# Designing a minibinder for UDP-GlcNAc 4-epimerase

The target is bacterial UDP-N-acetylglucosamine 4-epimerase.

Target sequence: MNGYNKAPTERSLTIIRPTVIFGERNRGNVYNLLKQIAGGKFMMVGAGTNYKSMAYVGNIVEFIKYKLKNVTAGYEVYNYVDKPDLNMNQLVAEVEQSLNKKIPSMHLPYPLGMLGGYCFDILSKITGKKYAVSSVRVKKFCATTQFDATKVHSSGFVAPYTLSQGLDRNSAV

Starting binder: MSKKPPNLLALVFPNGKPIPYPYVDDDDDDDDFIDPEYAEELLDEYKGLNAIIVYFSREDFEEVRKRLEEELED

Predicted complex (target, then binder):
Amino acid sequence: MNGYNKAPTERSLTIIRPTVIFGERNRGNVYNLLKQIAGGKFMMVGAGTNYKSMAYVGNIVEFIKYKLKNVTAGYEVYNYVDKPDLNMNQLVAEVEQSLNKKIPSMHLPYPLGMLGGYCFDILSKITGKKYAVSSVRVKKFCATTQFDATKVHSSGFVAPYTLSQGLDRNSAV
Amino acid sequence: MSKKPPNLLALVFPNGKPIPYPYVDDDDDDDDFIDPEYAEELLDEYKGLNAIIVYFSREDFEEVRKRLEEELED
């Protein structure tokens, strides 16, 4: 429904917006999470049933190559997500499998996580320092963030890697 | 319509050529879709061309660009 509405001109503009990307050389938010999990510094806040959309860099590159070869007239926007999404428990389980390592499965109830976040908020105000933990970050960690990628999956593109396979390749580094 | 600053970094491929021509747009990494009005500005900028534009954060941009350069050497 969000197609291009401009006057009829035979031009082609394709916008690709990936969700959070992870890959062998990526140092973003997913990398930091995987590093925490692998290093044993990870504690699940909440039930871990919230979902996060992710994209493996290898699949992103292949989708770009696919669109370069298969130009579509008009204006298109794609959200790139490697489906199906994982919840946080599933993500930890995939990392455990990829590293062949048990990760402590301690869960902190959401109210206690928020209390800790507020404590760090107050500590930050007292010390003037910024901390990695905050009430806002706890809330975002426990939230579900999912994007619809039906358009990618109906475009004829077949991603070469599943999320699990992408996580295996990322963890082998 | 007034100009809206894009808030993502971009890799641009005019005329479907695999020449990474970065269209750099600075700012926070919010996850909003590109505004259709801004898309019209991009399309006007690339008048007479076919274009693919991919948006990402700077860290994602550098890895995708690098990986794509390696893949397209074939």
């Amino acid at each position: 429904m969000n197609g291009y509405n401009k006057a009829p001109t035979e031009r082609s503009l394709t916008i690709i917006r990936p969700t959070v990307i992870f890959g062998e050389r990526n140092r973003g938010n997913v990398y930091n999470l995987l590093k925490q999990i692998a290093g044993g510094k990870f504690m699940m806040v909440g039930a871990g049933t919230n979902y996060k959309s992710m994209a493996y860099v290898g699949n992103i590159v292949e989708f770009i190559k696919y669109k370069l070869k298969n130009v579509t007239a008009g204006y298109e926007v794609y959200n790139y997500v490697d489906k199906p999404d994982l919840n946080m428990n599933q993500l930890v389980a995939e990392v455990e499998q990829s590293l062949n390592k048990k990760i402590p499965s301690m869960h902190l109830p959401y109210p206690l996580g928020m209390l800790g976040g507020y404590c760090f908020d107050i500590l930050s105000k007292i010390t003037g320092k910024k901390y990695a933990v905050s009430s806002v970050r706890v809330k975002k960690f426990c939230a579900t963030t999912q994007f619809d990628a039906t358009k990618v999956h109906s475009s004829g593109f077949v991603a070469p890697y599943t999320l699990s396979q992408g996580l295996d390749r990322n963890s082998a580094v | 319509m007034s100009k809206k600053p894009p808030n993502l970094l971009a890799l641009v491929f005019p005329n479907g050529k695999p020449i990474p021509y970065p269209y750099v747009d600075d700012d926070d990494d919010d996850d909003d879709f590109i505004d259709p009005e801004y898309a019209e500005e991009l399309l006007d900028e690339y008048k007479g061309l076919n274009a693919i534009i991919v948006y990402f954060s700077r860290e994602d941009f550098e890895e995708v660009r690098k990986r794509l350069e390696e893949e397209l050497e074939d």

All structures and binding effects here are predicted by computer, and none is measured in a laboratory.

1. What do M1F, R67K and D74Q do to the binder? The starting design has no reliable pose, so its contacts are unknown. Result: The variant outperforms it in silico and is kept. Helical K67 rests against target V57 and V61, while F1 and Q74 find no lasting partner. K67 may help, but its effect is not isolated.

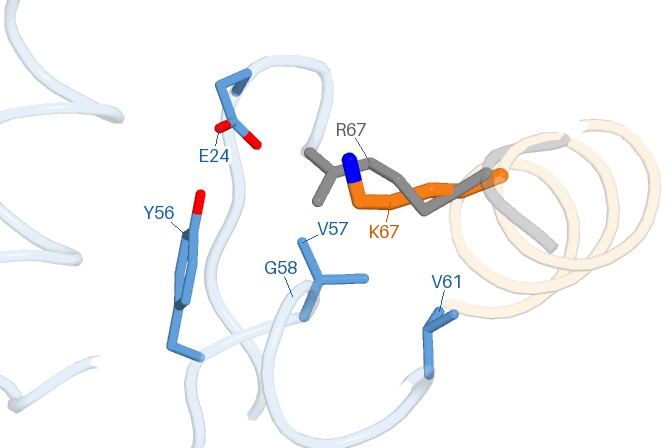
R67K near target E24, V57 and V61, with the old side chain gray, the new one orange and target residues blue. Throughout, dashed lines are the polar contacts of just the one model drawn; the discussion ignores those that don't recur across predictions.

2. What about G48E and L49K? Neither loop residue touches the target consistently. Result: The pair is predicted to boost binding and carries forward. The pose shifts, with E48 hydrogen-bonding to target R11 through backbone and K49 pairing backbones with target S12. These bonds may anchor the end of the neighboring binder strand.

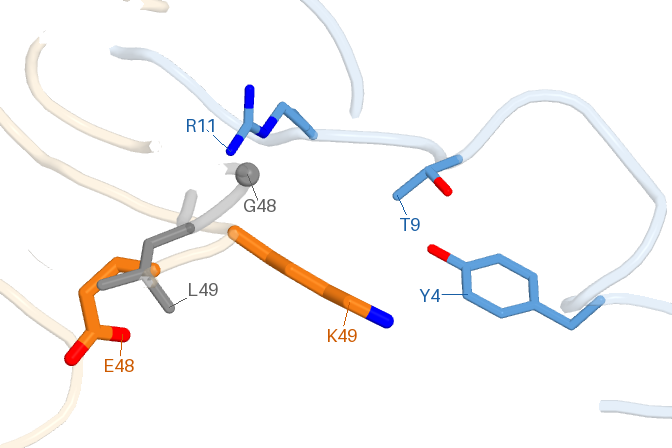
G48E and L49K near target Y4, T9 and R11.

3. How does the binder respond to L43A, V64F and E71A? L43 lies against target R11, and V64 grazes target V57, V61 and I64. E71 forms a salt bridge with target K65 but sits near the like-charged E62. Result: The variant greatly underperforms the best design so far in silico. No reliable pose remains to show which substitution is responsible.

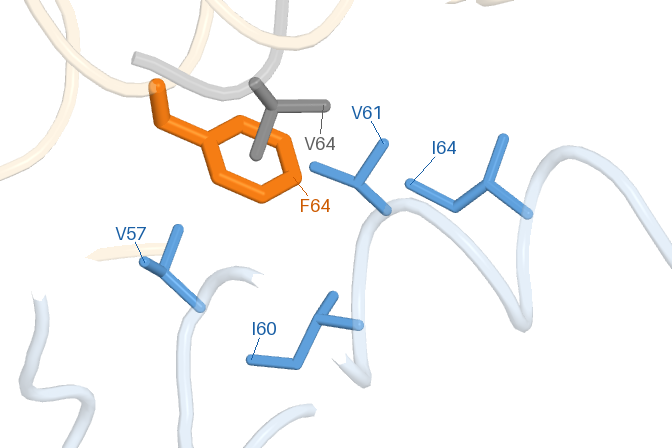
V64F near target V57, I60, V61 and I64.

4. What happens with K3P, K47F and Y55A? K3 brushes target R17, P18 and V20, while K47 has no regular partner. Y55 pairs backbones with target I16 and leans on R17. Result: The trio is predicted to diminish binding sharply. Without a dependable pose, contacts cannot explain the loss.

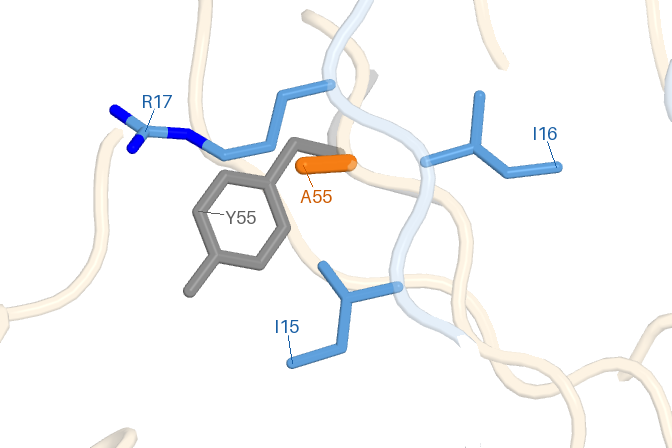
Y55A near target I15, I16 and R17.

5. How do F56M, E63M and V64F fare? F56 contacts target P18 and I21, and V64 only skims the target helix. E63 hydrogen-bonds to the backbone of target E24, R25 and N26, close to E24's negative charge. Result: This variant outperforms the best design so far in silico and replaces it. M56 just reaches target I21, M63 nestles against I21, F22, G23, N26 and V57, and F64 covers V57, V61 and I64. Fuller hydrophobic packing and less repulsion probably contribute. V64F also appeared in variant 3, so its companions seem to matter.

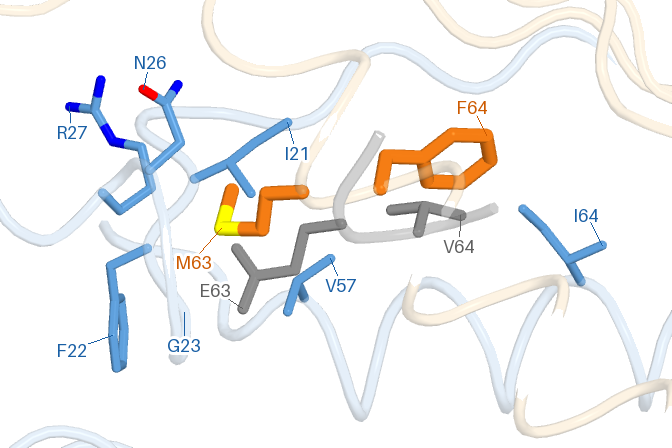
E63M and V64F near target I21, F22, G23, N26, V57 and I64.

6. What follows from N50S and M63V? N50 touches target S12 and hydrogen-bonds to its backbone, while M63 lies along the target's I21–N26 loop. Result: Predicted binding is essentially unchanged, and the pair is not kept. S50 retains contact without the hydrogen bond, and V63 meets target R25, N26 and V57. A smaller nonpolar side chain apparently suffices at 63.

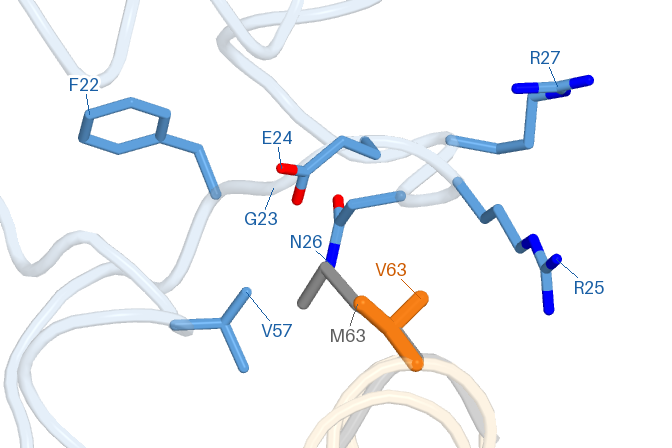
M63V near target F22 through R27 and V57.

7. What is the effect of K67P and E71R? K67 forms a salt bridge with target E24 and rests on V57, G58 and V61. E71 contacts target V61 and pairs with K65. Result: The variant underperforms in silico. P67 has no stable contact, although R71 picks up a salt bridge with target E24. Proline may distort the binder helix, and binder D60 also loses its hydrogen bond to target N26.

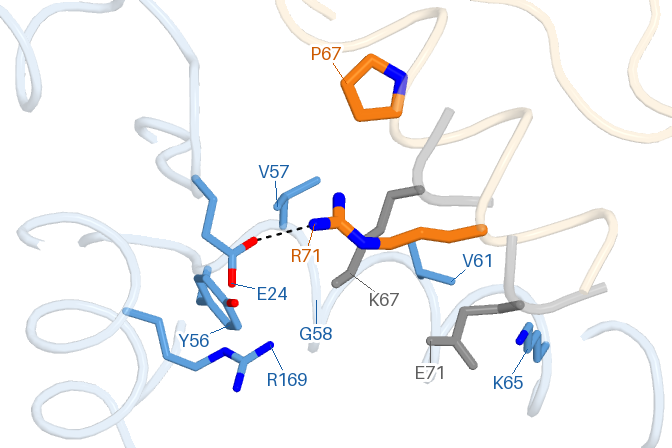
K67P and E71R near target E24, V57, V61 and K65.

8. Where do A51V and I52Q lead? In the binder strand, A51 pairs backbones with target S12 and T14, and I52 sits against target I16, I64, K67 and L68. Result: They are predicted to diminish binding severely, leaving no credible pose. Polar glutamine likely suits this mostly hydrophobic patch poorly, though A51V may share the blame.

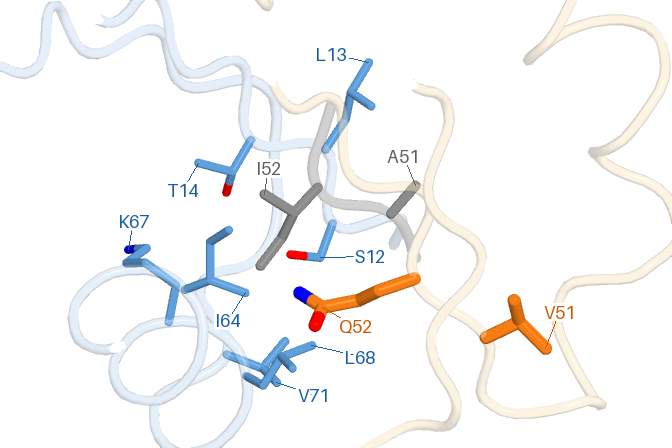
A51V and I52Q laid onto the earlier design's pose, near target S12, T14, I64 and L68.

9. What do V12L and V54W change? V12 lightly touches target I64, and V54 sits on target I16 and P18. Result: In silico, the variant underperforms by a wide margin. L12 reaches target L68 and W54 meets I16 and I64, but binder Y55 loses its backbone pairing with target I16. The large ring may push the strands apart.

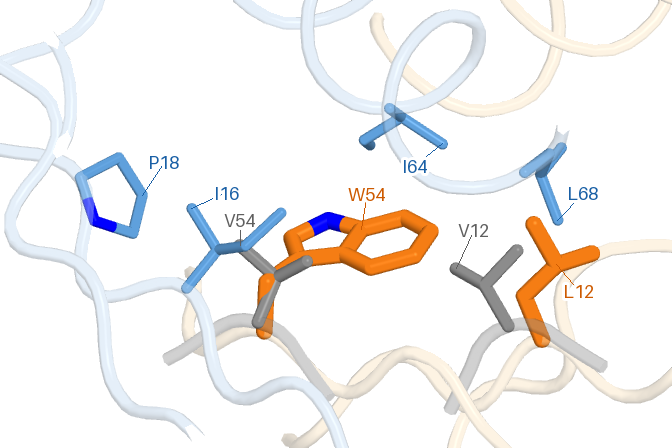
V12L and V54W near target I16, P18, I64 and L68.

10. And D32N with V54F? D32 lies against target R17, and V54 against I16 and P18. Result: This pair is predicted to diminish binding greatly. N32 scarcely reaches target R17. F54 adds contacts with target I60 and I64, but binder F64 loses target V57. Crowding is plausible, as is a cost from removing the negative charge beside R17.

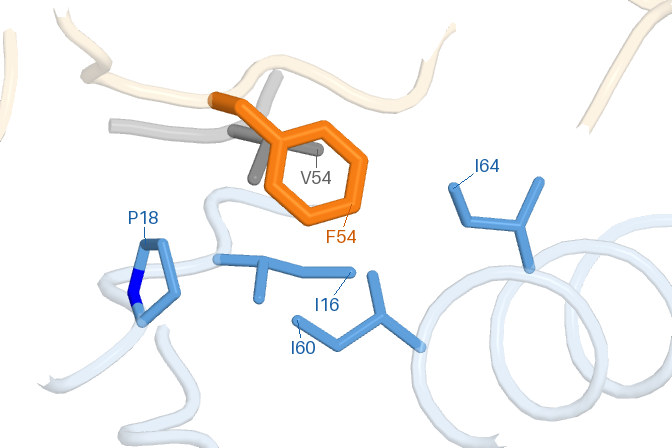
V54F near target I16, P18, I60 and I64.

11. How are V54K and K67E received? V54 occupies its nonpolar site, while K67 pairs with target E24 but is also near the positive R169. Result: The variant heavily underperforms in silico and has no reliable pose. Lysine would bring charge to a hydrophobic patch, and glutamate could repel target E24. All three replacements of V54 suggest a need for a compact nonpolar residue, though none is tested alone.

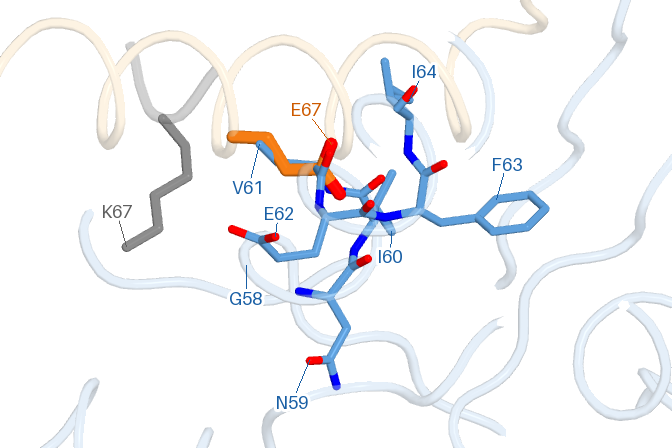
K67E laid onto the earlier design's pose, near target G58 through I64.

12. What comes of F1I and N50T? F1 contacts target V30, K52, M54 and L91, and N50 hydrogen-bonds to target S12. Result: The variant performs about equally in silico and is set aside. I1 finds target V20, V30 and L33, while T50 touches S12 and V71. New packing may offset what is lost.

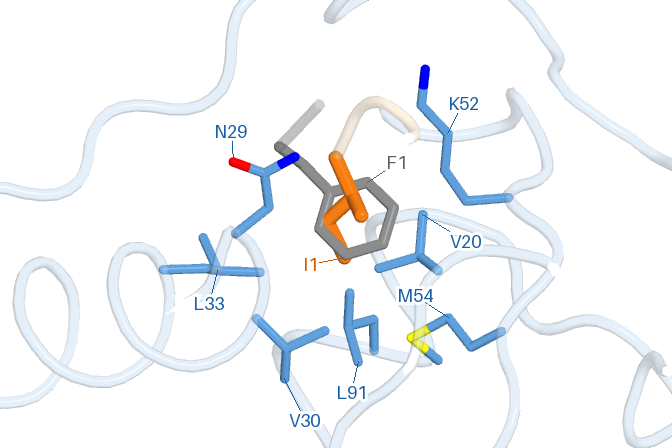
F1I near target V20, V30, L33, K52, M54 and L91.

13. What about I34T and E71A? I34 touches target I15 and has a backbone hydrogen bond with Y75. E71 lies between the attraction of target K65 and the repulsion of E62. Result: The substitutions are predicted to boost binding, and both are kept. T34 retains the bond and now contacts target R17. A71 rests on target V61, with a backbone hydrogen bond to K65. Relieving repulsion may outweigh losing the salt bridge, although E71A was also part of variant 3, and I34T could account for the gain.

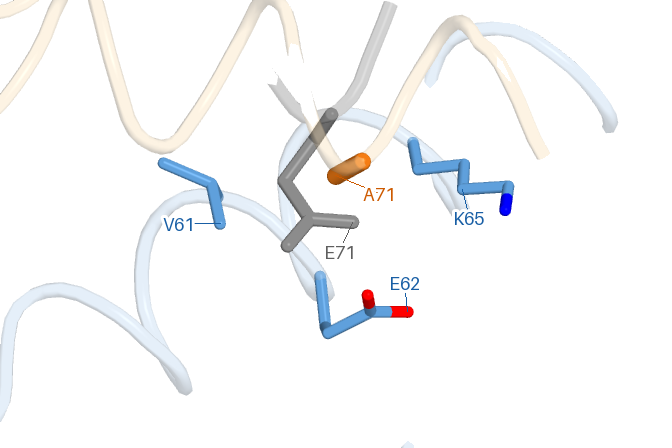
E71A near target V61, E62 and K65.

14. How do Y23L and D60A compare? Y23 has no persistent target contact, and D60 hydrogen-bonds to target N26. Result: Predicted binding stays about level, so the best design so far stands. L23 likewise finds no partner, and A60 only grazes target N26, suggesting that the hydrogen bond is dispensable.

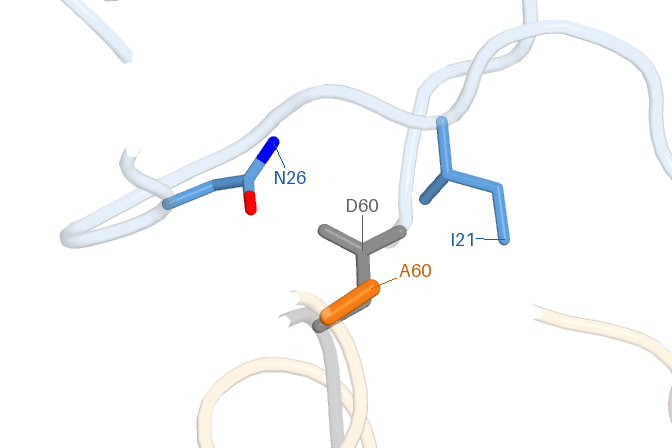
D60A near target I21 and N26.

15. What do L43A, K47F and Y55A do together? L43 contacts target R11 and L13, K47 has no steady partner, and Y55 covers target I15 and R17 while pairing backbones with I16. Result: The variant roughly matches the best design so far in silico and is not adopted. A43 makes only light contact and F47 nothing lasting, but A55 preserves the backbone pairing, which may matter more than the ring. All three appeared in variant 3 or 4, so those losses likely involved other substitutions or the earlier background.

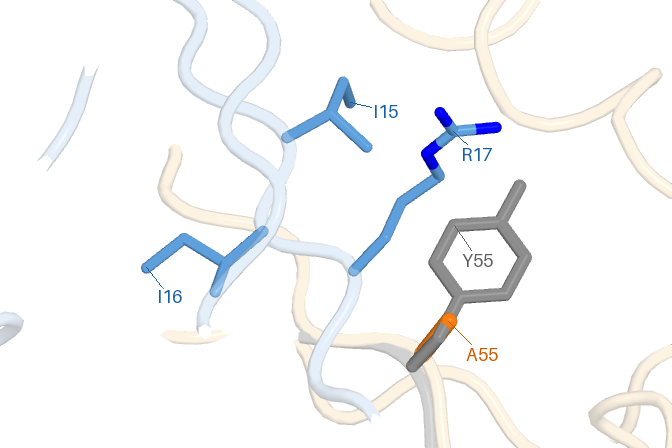
Y55A beside target I15, I16 and R17.

The best design overall is variant 13, which combines the substitutions from variants 1, 2, 5 and 13. It far outperforms the start in silico and has a confidently predicted interface.

Final binder: FSKKPPNLLALVFPNGKPIPYPYVDDDDDDDDFTDPEYAEELLDEYKEKNAIIVYMSREDFEMFRKKLEEALEQ

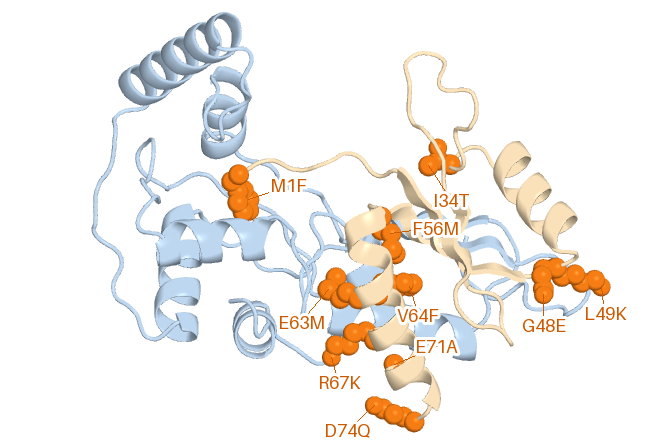
The final complex, with the target pale blue, the binder pale orange and side chains that differ from the start as orange spheres.

So what does this target want? The predictions favor a binder whose residues 49–55 pair backbones with the target strand from S12 to I16. Along that stretch they favor small A51, hydrophobic I52 and I53, and compact V54, while the side chains at 50 and 55 have more freedom.

They also favor a binder helix with a nonpolar residue at 63 against the target's F22–N26 loop, and F64, L68 and A71 on the hydrophobic face formed by target V57, V61 and I64. Binder K67 supplies a positive charge for target E24. At the edges, a hydrophobic first residue and a backbone hydrogen bond between binder 34 and target Y75 complete the fit.

The predictions argue against a polar residue at binder 52, bulk or charge at 54, and proline or glutamate at 67. Each of these was tested alongside another substitution, so the individual preferences remain inferences.